# Designing a minibinder against a rhodanese domain-containing protein

The target is a rhodanese domain-containing protein from Bacteroidota.

Target sequence: MKKGALLLLLIVFLNAKNTSAQLPKTKVDFDGYETLLKLVKLHRKTRLVNLDVFLKLSKQTGTIILDTRSGEMYDRKHIAGAVHLDFSDFTQDNLAGIIPSANTRVLIYCNNNIEGDPEHFPANNIRFKNVRGKTSPYALALNIPTYIGLYGYGYTNVFELAELINDSDGRLRYEGTDVNPNEPSITGAVIMTKR

Starting binder sequence: SSEEDEREEREALEQVIEDLRGAIELFERWIEVSRERAASGDPDSEDAKLAEFEAYQRFESALHRLILAILQYLRARAAAQ

This is the structural model for those sequences.
């Protein structure tokens, strides 16, 4: 290749890189999210709670249970007393509407905390077809992005349910359109209506 | 940098100062709860232990808010320069 042709190709390549349409800078901050993830990994070490502690905390004044699943899944069946905000609706204003202050104790749970009722709490696990019945090596539990979201918005007094609970466990009570109001824990009811 | 970048830097610094004050207040509250527990008739009760631990956790939460505010300030400062 002649030296003049190589220089021209280099000039065109450099000008194409320098003059190519640069898309408007998005507000997507991947490096910031990685930073938040690292901070959350440290913070959450002392914030993982079993069901007994979760329920004890939930009864304290000023504590909320937050369900960040879809509105449909929340409406059908959720942990009794939980308030709802879809994770996709997280904004500063929407969070301020349900969480009174930065010091508010916020308890979180997700589908992957409850087993035995896949109609209402379907596991957020990756499954691969045709792989000898093996489950995915990754679970995409909603608690992870919820925790990072709450933390990043400054709601850092967060506690995460860290127990896998059978839907028949009598300690949990549920609410929603699919839950019988006289039998709020259909599979593990406490004392129900007497005959 | 623009006047908007300098305003954002100034506002981010003000947030750091506010969160630092909040963390100091919650630290003092934790110490107060710790002293109240030590002076109580039953300092080893589960309720007394939980109350002190909850005060600590509120302070820890405020430290994390302060860390976030400092990170936001450093980003805003870099953008203004």
């Amino acid at each position: 290749m002649k030296k003049g042709a190589l220089l021209l190709l280099l000039i065109v390549f450099l000008n194409a890189k320098n003059t190519s349409a640069q898309l408007p800078k998005t507000k997507v901050d991947f490096d910031g999210y990685e930073t938040l993830l690292k901070l959350v990994k440290l913070h959450r070490k002392t914030r993982l709670v079993n069901l007994d502690v979760f329920l004890k905390l939930s009864k304290q004044t000023g504590t909320i249970i937050l369900d960040t699943r879809s509105g449909e899944m929340y409406d059908r069946k959720h942990i009794a007393g939980a308030v709802h905000l879809d994770f996709s609706d997280f904004t500063q204003d929407n969070l301020a509407g349900i969480i009174p202050s930065a010091n508010t104790r916020v308890l979180i749970y997700c589908n992957n905390n409850i087993e035995g009722d896949p109609e209402h709490f379907p596991a957020n696990n990756i499954r691969f077809k045709n792989v000898r019945g093996k489950t995915s090596p990754y679970a995409l539990a909603l608690n992870i992005p919820t925790y990072i979201g709450l933390y990043g918005y400054g709601y850092t007094n967060v506690f995460e349910l860290a127990e896998l609970i059978n839907d028949s466990d009598g300690r949990l009570r549920y609410e929603g359109t699919d839950v019988n109001p006289n039998e709020p824990s259909i599979t593990g009811a406490v004392i129900m209506t007497k005959r | 940098s623009s006047e908007e970048d300098e305003r954002e830097e100034r506002e981010a610094l003000e947030q750091v100062i506010e969160d630092l004050r909040g963390a100091i207040e919650l630290f003092e509250r934790w110490i107060e709860v710790s002293r109240e527990r030590a002076a109580s008739g039953d300092p080893d009760s589960e309720d007394a232990k939980l109350a002190e631990f909850e005060a600590y956790q509120r302070f820890e939460s405020a430290l994390h808010r302060l860390i976030l505010a400092i990170l936001q300030y450093l980003r805003a400062r870099a953008a203004a320069q």

All structures and binding effects described here are predicted by computer, not measured in a laboratory.

## 1. E54L

E54, on the binder's second helix, forms a salt bridge with target R105. Is E54L predicted to outperform the starting design at binding?

Yes, it is, and the edit is carried forward. L54 rests against target Q60 and R105, while binder F53 gains contact with target F159 and binder Q57 adds a hydrogen bond to target R47. Nonpolar packing seems to be worth more here than the salt bridge.

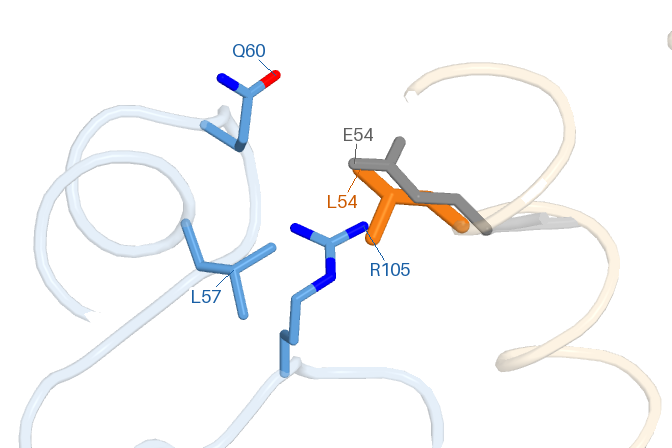
E54L, with the old side chain in gray, the new one in orange and target L57, Q60 and R105 in blue. Throughout, dashed lines are the polar contacts of just the one model drawn; only those that persist from model to model count as bonds in the text.

## 2. S61K

Binder S61, midway along the second helix, nestles against target T156 and N157 and hydrogen-bonds to both. Is S61K likely to strengthen binding?

No, predicted binding is far weaker. The design has no reliably modelled position on the target, so its contacts are unknown. Lysine is probably too long for a site where a small hydroxyl reaches the target's backbone.

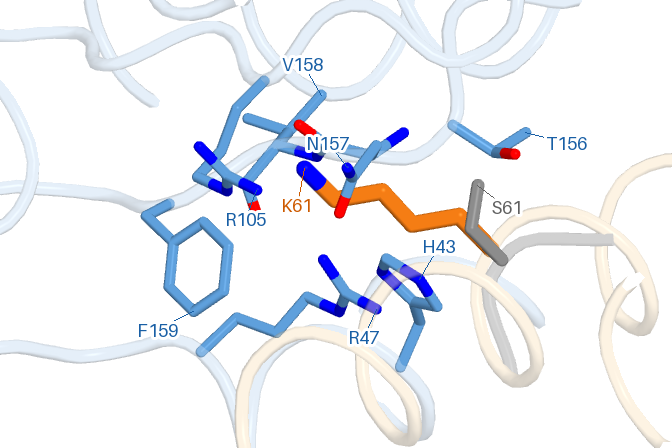
S61K overlaid on the earlier design's pose, with target residues including R47, T156 and N157.

## 3. S61Q

If we instead replace that serine, hydrogen-bonded to target T156 and N157, with glutamine, should we expect the binder to improve?

No, expect a steep decline. Again, no dependable complex emerges. Glutamine is neutral and can form hydrogen bonds, which suggests that size matters here even without lysine's charge.

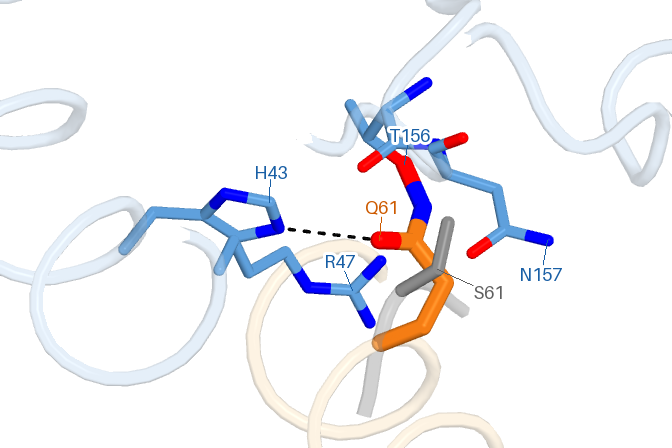
S61Q with target H43, R47, T156 and N157.

## 4. Q72N

Binder Q72, late in the second helix, makes no lasting contact with the target. Does Q72N outperform the best design so far in predicted binding?

No, they perform alike, and Q72 stays. N72 also finds no steady partner, which may be why shortening the side chain matters so little.

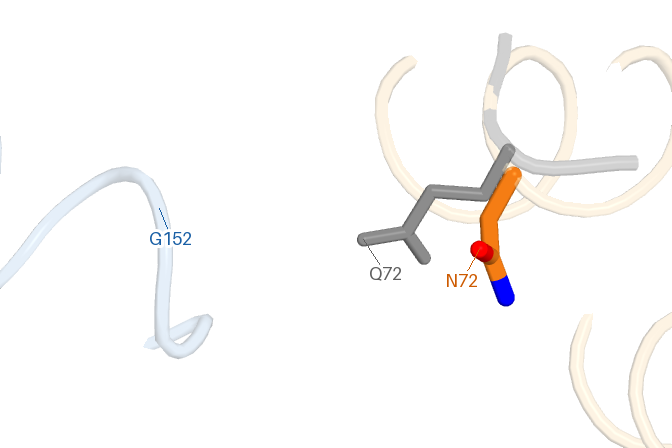
Q72N with target G152.

## 5. L68Q

Binder L68, on the second helix, lies against target G152. Is L68Q likely to strengthen binding?

No, it is predicted to weaken it. Q68 still reaches the target, at Y151, but a polar amide is probably a poorer partner for that aromatic surface than leucine is.

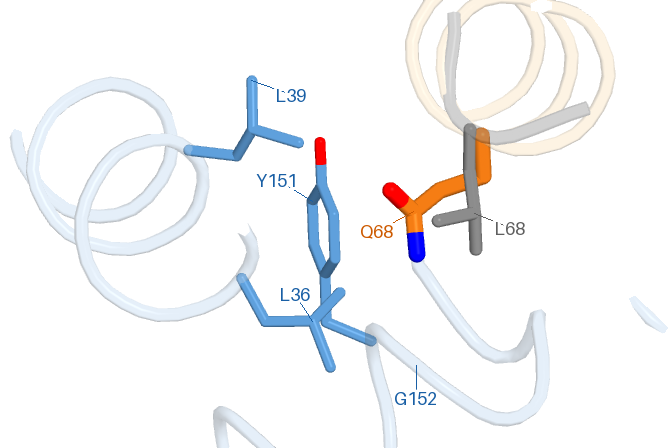
L68Q with target L36, L39, Y151 and G152.

## 6. R58D

Binder R58, a helical turn from L54, only grazes target N103 and N157. Should we expect R58D to improve the binder?

Yes, expect a large improvement, and the edit is kept. D58 forms a salt bridge with target R105 and a hydrogen bond with target N157. The likely reason is charge matching, as a negative side chain replaces a positive one near the target's arginine.

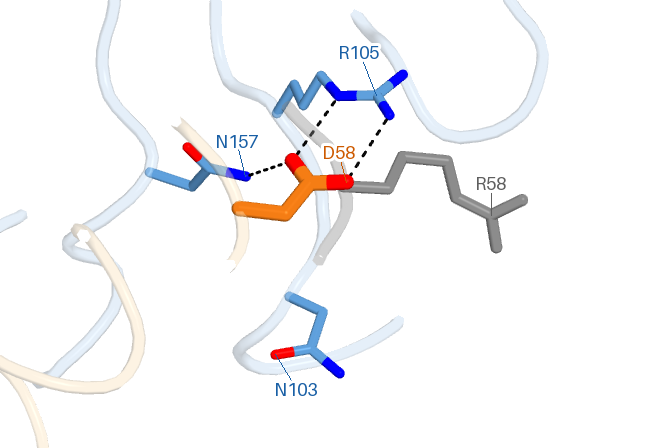
R58D with target N103, R105 and N157.

## 7. L50F

Binder L50, early in the second helix, touches target K56 and Q60. Does L50F beat the best design so far in modelled binding?

No, they come out about level, and the edit is set aside. F50 adds contact with target L57, but binder L54 loses its own contact there, and binder E46 loses a salt bridge to target K56. Gains and losses may cancel.

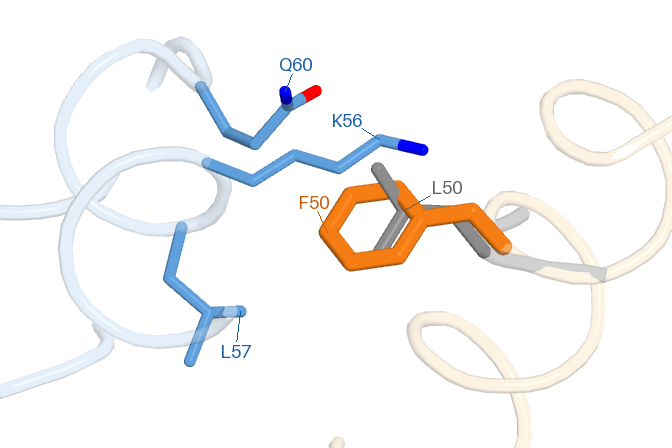
L50F with target K56, L57 and Q60.

## 8. W30V/L54V/E60I/R65V

Binder W30, on the first helix, has no steady target contact, while L54 touches target L57, Q60 and R105. Binder E60 pairs with target R47 and hydrogen-bonds to target H43, and binder R65 hydrogen-bonds to target A102 and N103. Is W30V/L54V/E60I/R65V likely to strengthen binding?

No, weaker binding is predicted. V30 stays off the target, V54 meets only target R105, I60 just brushes target R47, and V65 touches only target T156. Lost polar bonds and thinner packing could both contribute, but no single edit can be blamed.

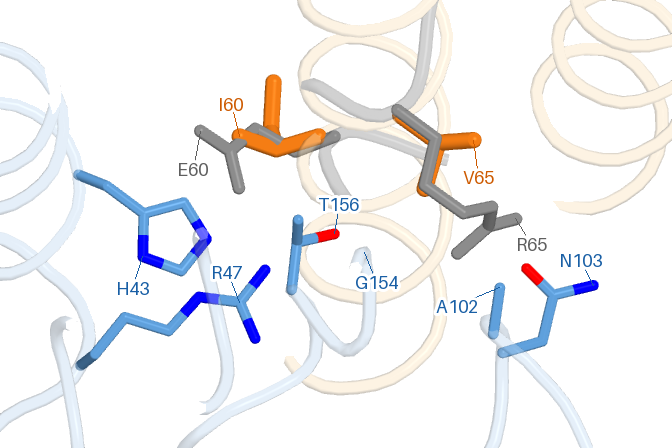
R65V and E60I with target residues including H43, R47, A102, N103 and T156.

## 9. L50F/F53W/Q57M/R65Q

Along the binder's second helix, L50 touches target K56 and Q60, F53 lies on target F159, Q57 hydrogen-bonds to target R47, and R65 bonds to target A102 and N103. If we introduce L50F/F53W/Q57M/R65Q, should we expect improvement?

Yes, improvement is expected, and all four edits are carried forward. F50 adds target L57, and W53 spans target V53, L57 and F159. M57 lies along target T46, R47 and F159, keeping the backbone hydrogen bond to R47. Q65 hydrogen-bonds to target T156 and the backbone of target A102. Broader nonpolar contact may explain the gain, though the credit cannot be divided, and L50F alone is neutral.

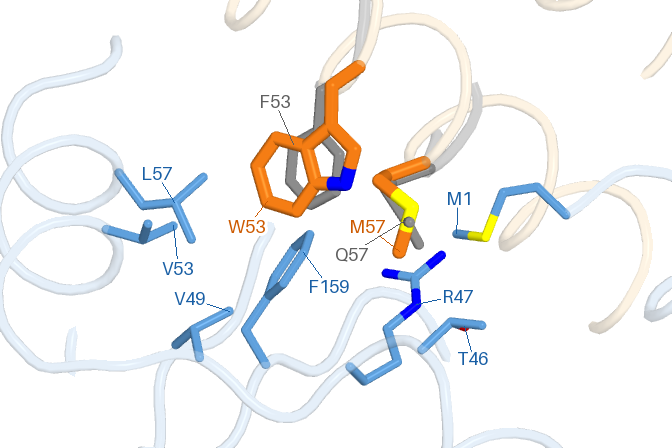
Q57M and F53W with target residues including T46, R47, V53, L57 and F159.

## 10. F50S

Binder F50 now covers target K56, L57 and Q60. Is F50S predicted to outperform the best design so far?

No, it underperforms. S50 hydrogen-bonds to target K56 but gives up the ring's packing, and binder L54 loses touch with target Q60. The new bond apparently cannot repay the lost nonpolar contact.

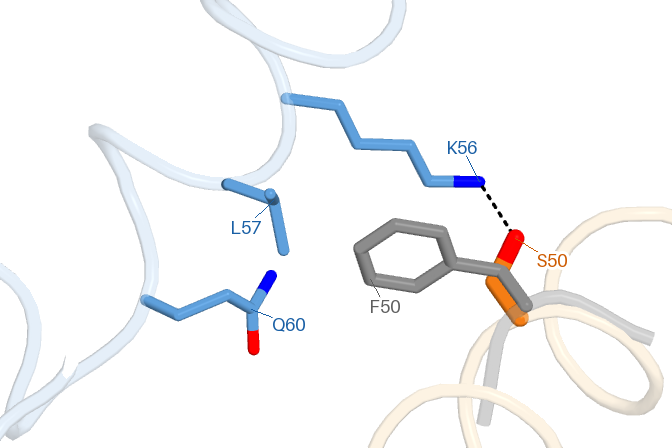
F50S with target K56, L57 and Q60.

## 11. L26G

Binder L26, on the first helix, scarcely reaches target N103. Is L26G likely to strengthen binding?

No, it is predicted to be neutral, and L26 stays. G26 has no steady target contact, and a salt bridge appearing between binder R75 and target D29 brings no net gain. The leucine probably contributes little to the interface.

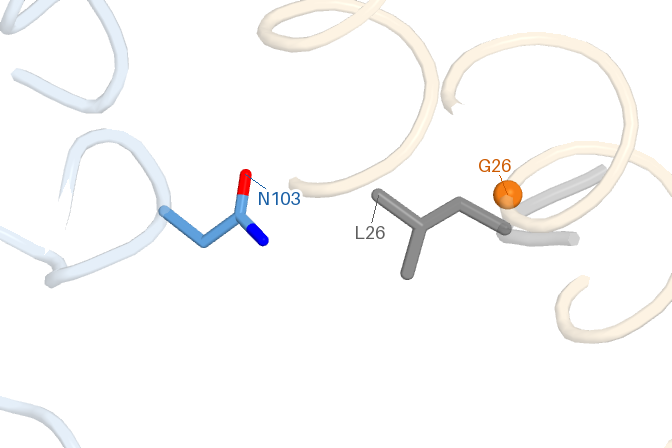
L26G with target N103.

## 12. F50Q

Binder F50 lays its ring against target K56, L57 and Q60. Should we expect F50Q to improve the binder?

No, expect a decline. Q50 touches only target K56. With serine and glutamine both falling short, and leucine about equal to phenylalanine, this position appears to favor a sizeable hydrophobic side chain.

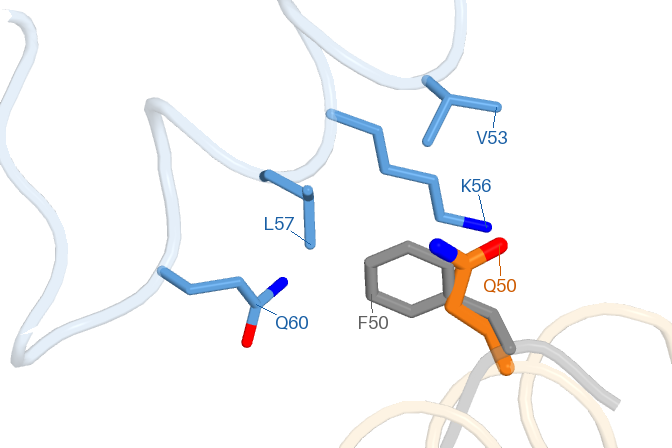
F50Q with target V53, K56, L57 and Q60.

## 13. L26V

Binder L26 makes only glancing contact with target N103. Does L26V outperform the best design so far in computed binding?

No, they perform alike, so the edit is not kept. V26 has no lasting target contact. Like the glycine result, this suggests that the position is peripheral to the interface.

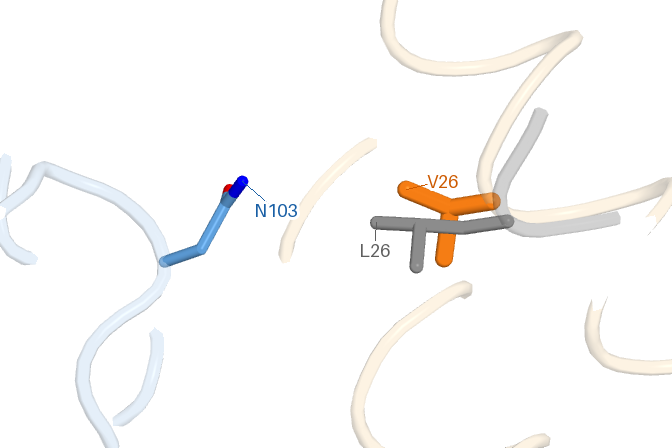
L26V with target N103.

## 14. F50Y/D58G/E60K/L63I

Binder F50 sits on target K56, L57 and Q60. Binder D58 and E60 form salt bridges with target R105 and R47 respectively, while binder L63 has no steady target partner. Is F50Y/D58G/E60K/L63I likely to strengthen binding?

No, it is predicted to weaken it greatly. The binder cannot be placed reliably, so no new contacts can be read. Removing both acids and putting a lysine near target R47 is a plausible cause, though the edits are not separated.

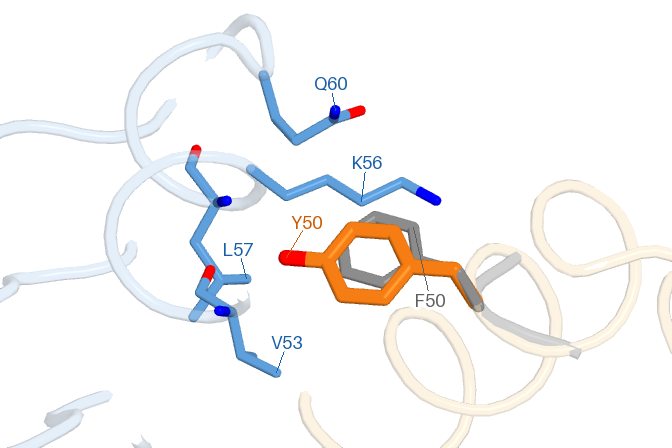
F50Y overlaid on the earlier design's pose, with target V53, K56, L57 and Q60.

## 15. F50E/Y56N/E60L/L68F

In the binder, F50 covers target K56, L57 and Q60, Y56 makes no steady contact, E60 bonds to target T46 and R47, and L68 leans on target Y151. Should we expect F50E/Y56N/E60L/L68F to bring improvement?

No, expect a large decline. E50 trades the ring's packing for a salt bridge to target K56, and L60 hardly reaches target R47. N56 stays off the target, and F68 still meets target Y151. The losses at binder positions 50 and 60 are the likeliest causes, though neither is isolated here.

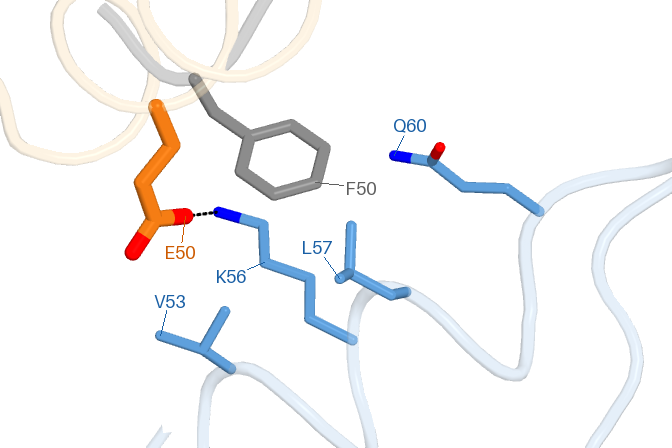
F50E with target V53, K56, L57 and Q60.

## 16. R21I/M57E/Q65R/L74E

Binder R21 and L74, on the first and second helices, have no steady target contact. M57 lies along target T46, R47 and F159, and Q65 bonds to target A102 and T156. Is R21I/M57E/Q65R/L74E predicted to outperform the best design so far?

No, they perform about the same, and these edits are dropped. I21 and E74 stay off the target. E57 forms a salt bridge with target R47 while keeping the backbone bond, and R65 hydrogen-bonds to target A102 and N103. Both positions may be exchanging contacts of similar worth, though opposing effects could be hidden.

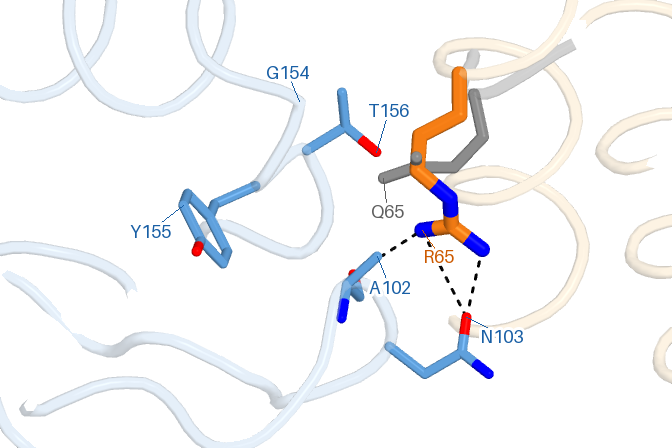
Q65R with target A102, N103, G154, Y155 and T156.

## 17. D58F/E60D/L63Y/R75N

Binder D58 bonds to target R105 and N157, and binder E60 to target T46 and R47. Binder L63 and R75 have no lasting target contacts. Is D58F/E60D/L63Y/R75N likely to strengthen binding?

No, predicted binding falls sharply, and the modelled complex is too uncertain to inspect. A bulky F58 cannot keep the salt bridge, and the shorter D60 may not reach target R47, but either explanation is an inference.

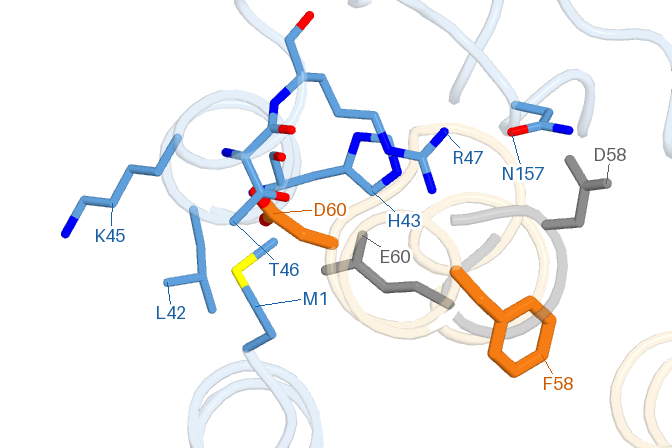
E60D and D58F overlaid on the earlier design's pose, with target residues including H43, T46, R47 and N157.

## 18. S61V

Binder S61 hydrogen-bonds to the backbone of target T156 and N157 and to the T156 side chain. If we introduce S61V, should we expect the binder to improve?

No, expect a severe decline. V61 touches both residues but makes none of serine's hydrogen bonds, and binder Q65 loses its bond to target A102. Taken with lysine and glutamine, this suggests that the site needs both small size and a hydroxyl.

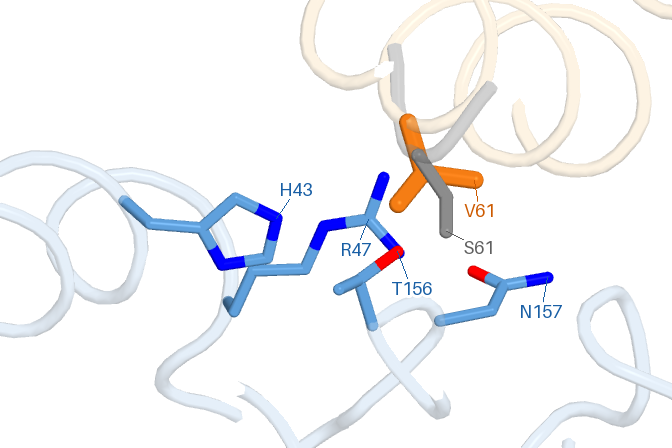
S61V with target H43, R47, T156 and N157.

## What does this target want from a binder?

Design 9 is the best overall, with far better predicted binding than the start and a confidently modelled interface. It carries L50F/F53W/E54L/Q57M/R58D/R65Q.

Final binder sequence: SSEEDEREEREALEQVIEDLRGAIELFERWIEVSRERAASGDPDSEDAKFAEWLAYMDFESALHQLILAILQYLRARAAAQ

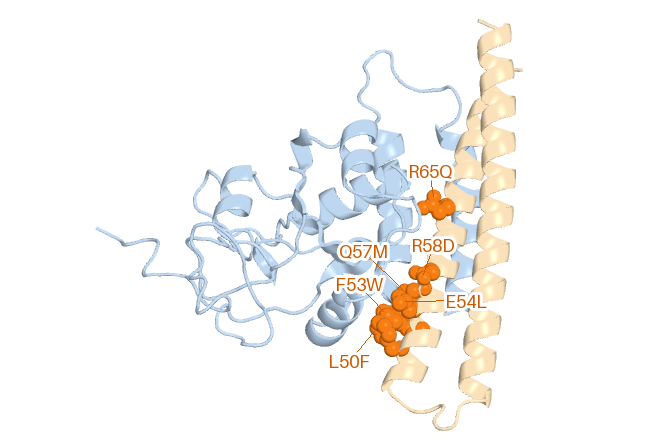
The final complex, with the target in pale blue, the binder in pale orange and side chains that differ from the start as orange spheres.

The predictions favor an interface carried by the binder's second helix. At its center is S61, small enough to hydrogen-bond to the backbone of target T156 and N157. Two nearby acids meet the target's arginines: D58 pairs with R105, and E60 with R47. The case for D58 is firmer, since E60 is edited only alongside other positions.

Toward the start of the helix, the predictions favor hydrophobic side chains, with F50 (or leucine), W53 and L54 covering the area around target V53, L57, Q60 and F159. Farther along, binder H64 and L68 rest on target Y151. Binder positions 57 and 65 appear more tolerant, taking methionine or glutamate and glutamine or arginine respectively. The edits tried at binder positions 26 and 72 make little difference.

The predictions argue against larger side chains at binder position 61, polar ones at 50 or 68, and removing the acids that face the target's arginines.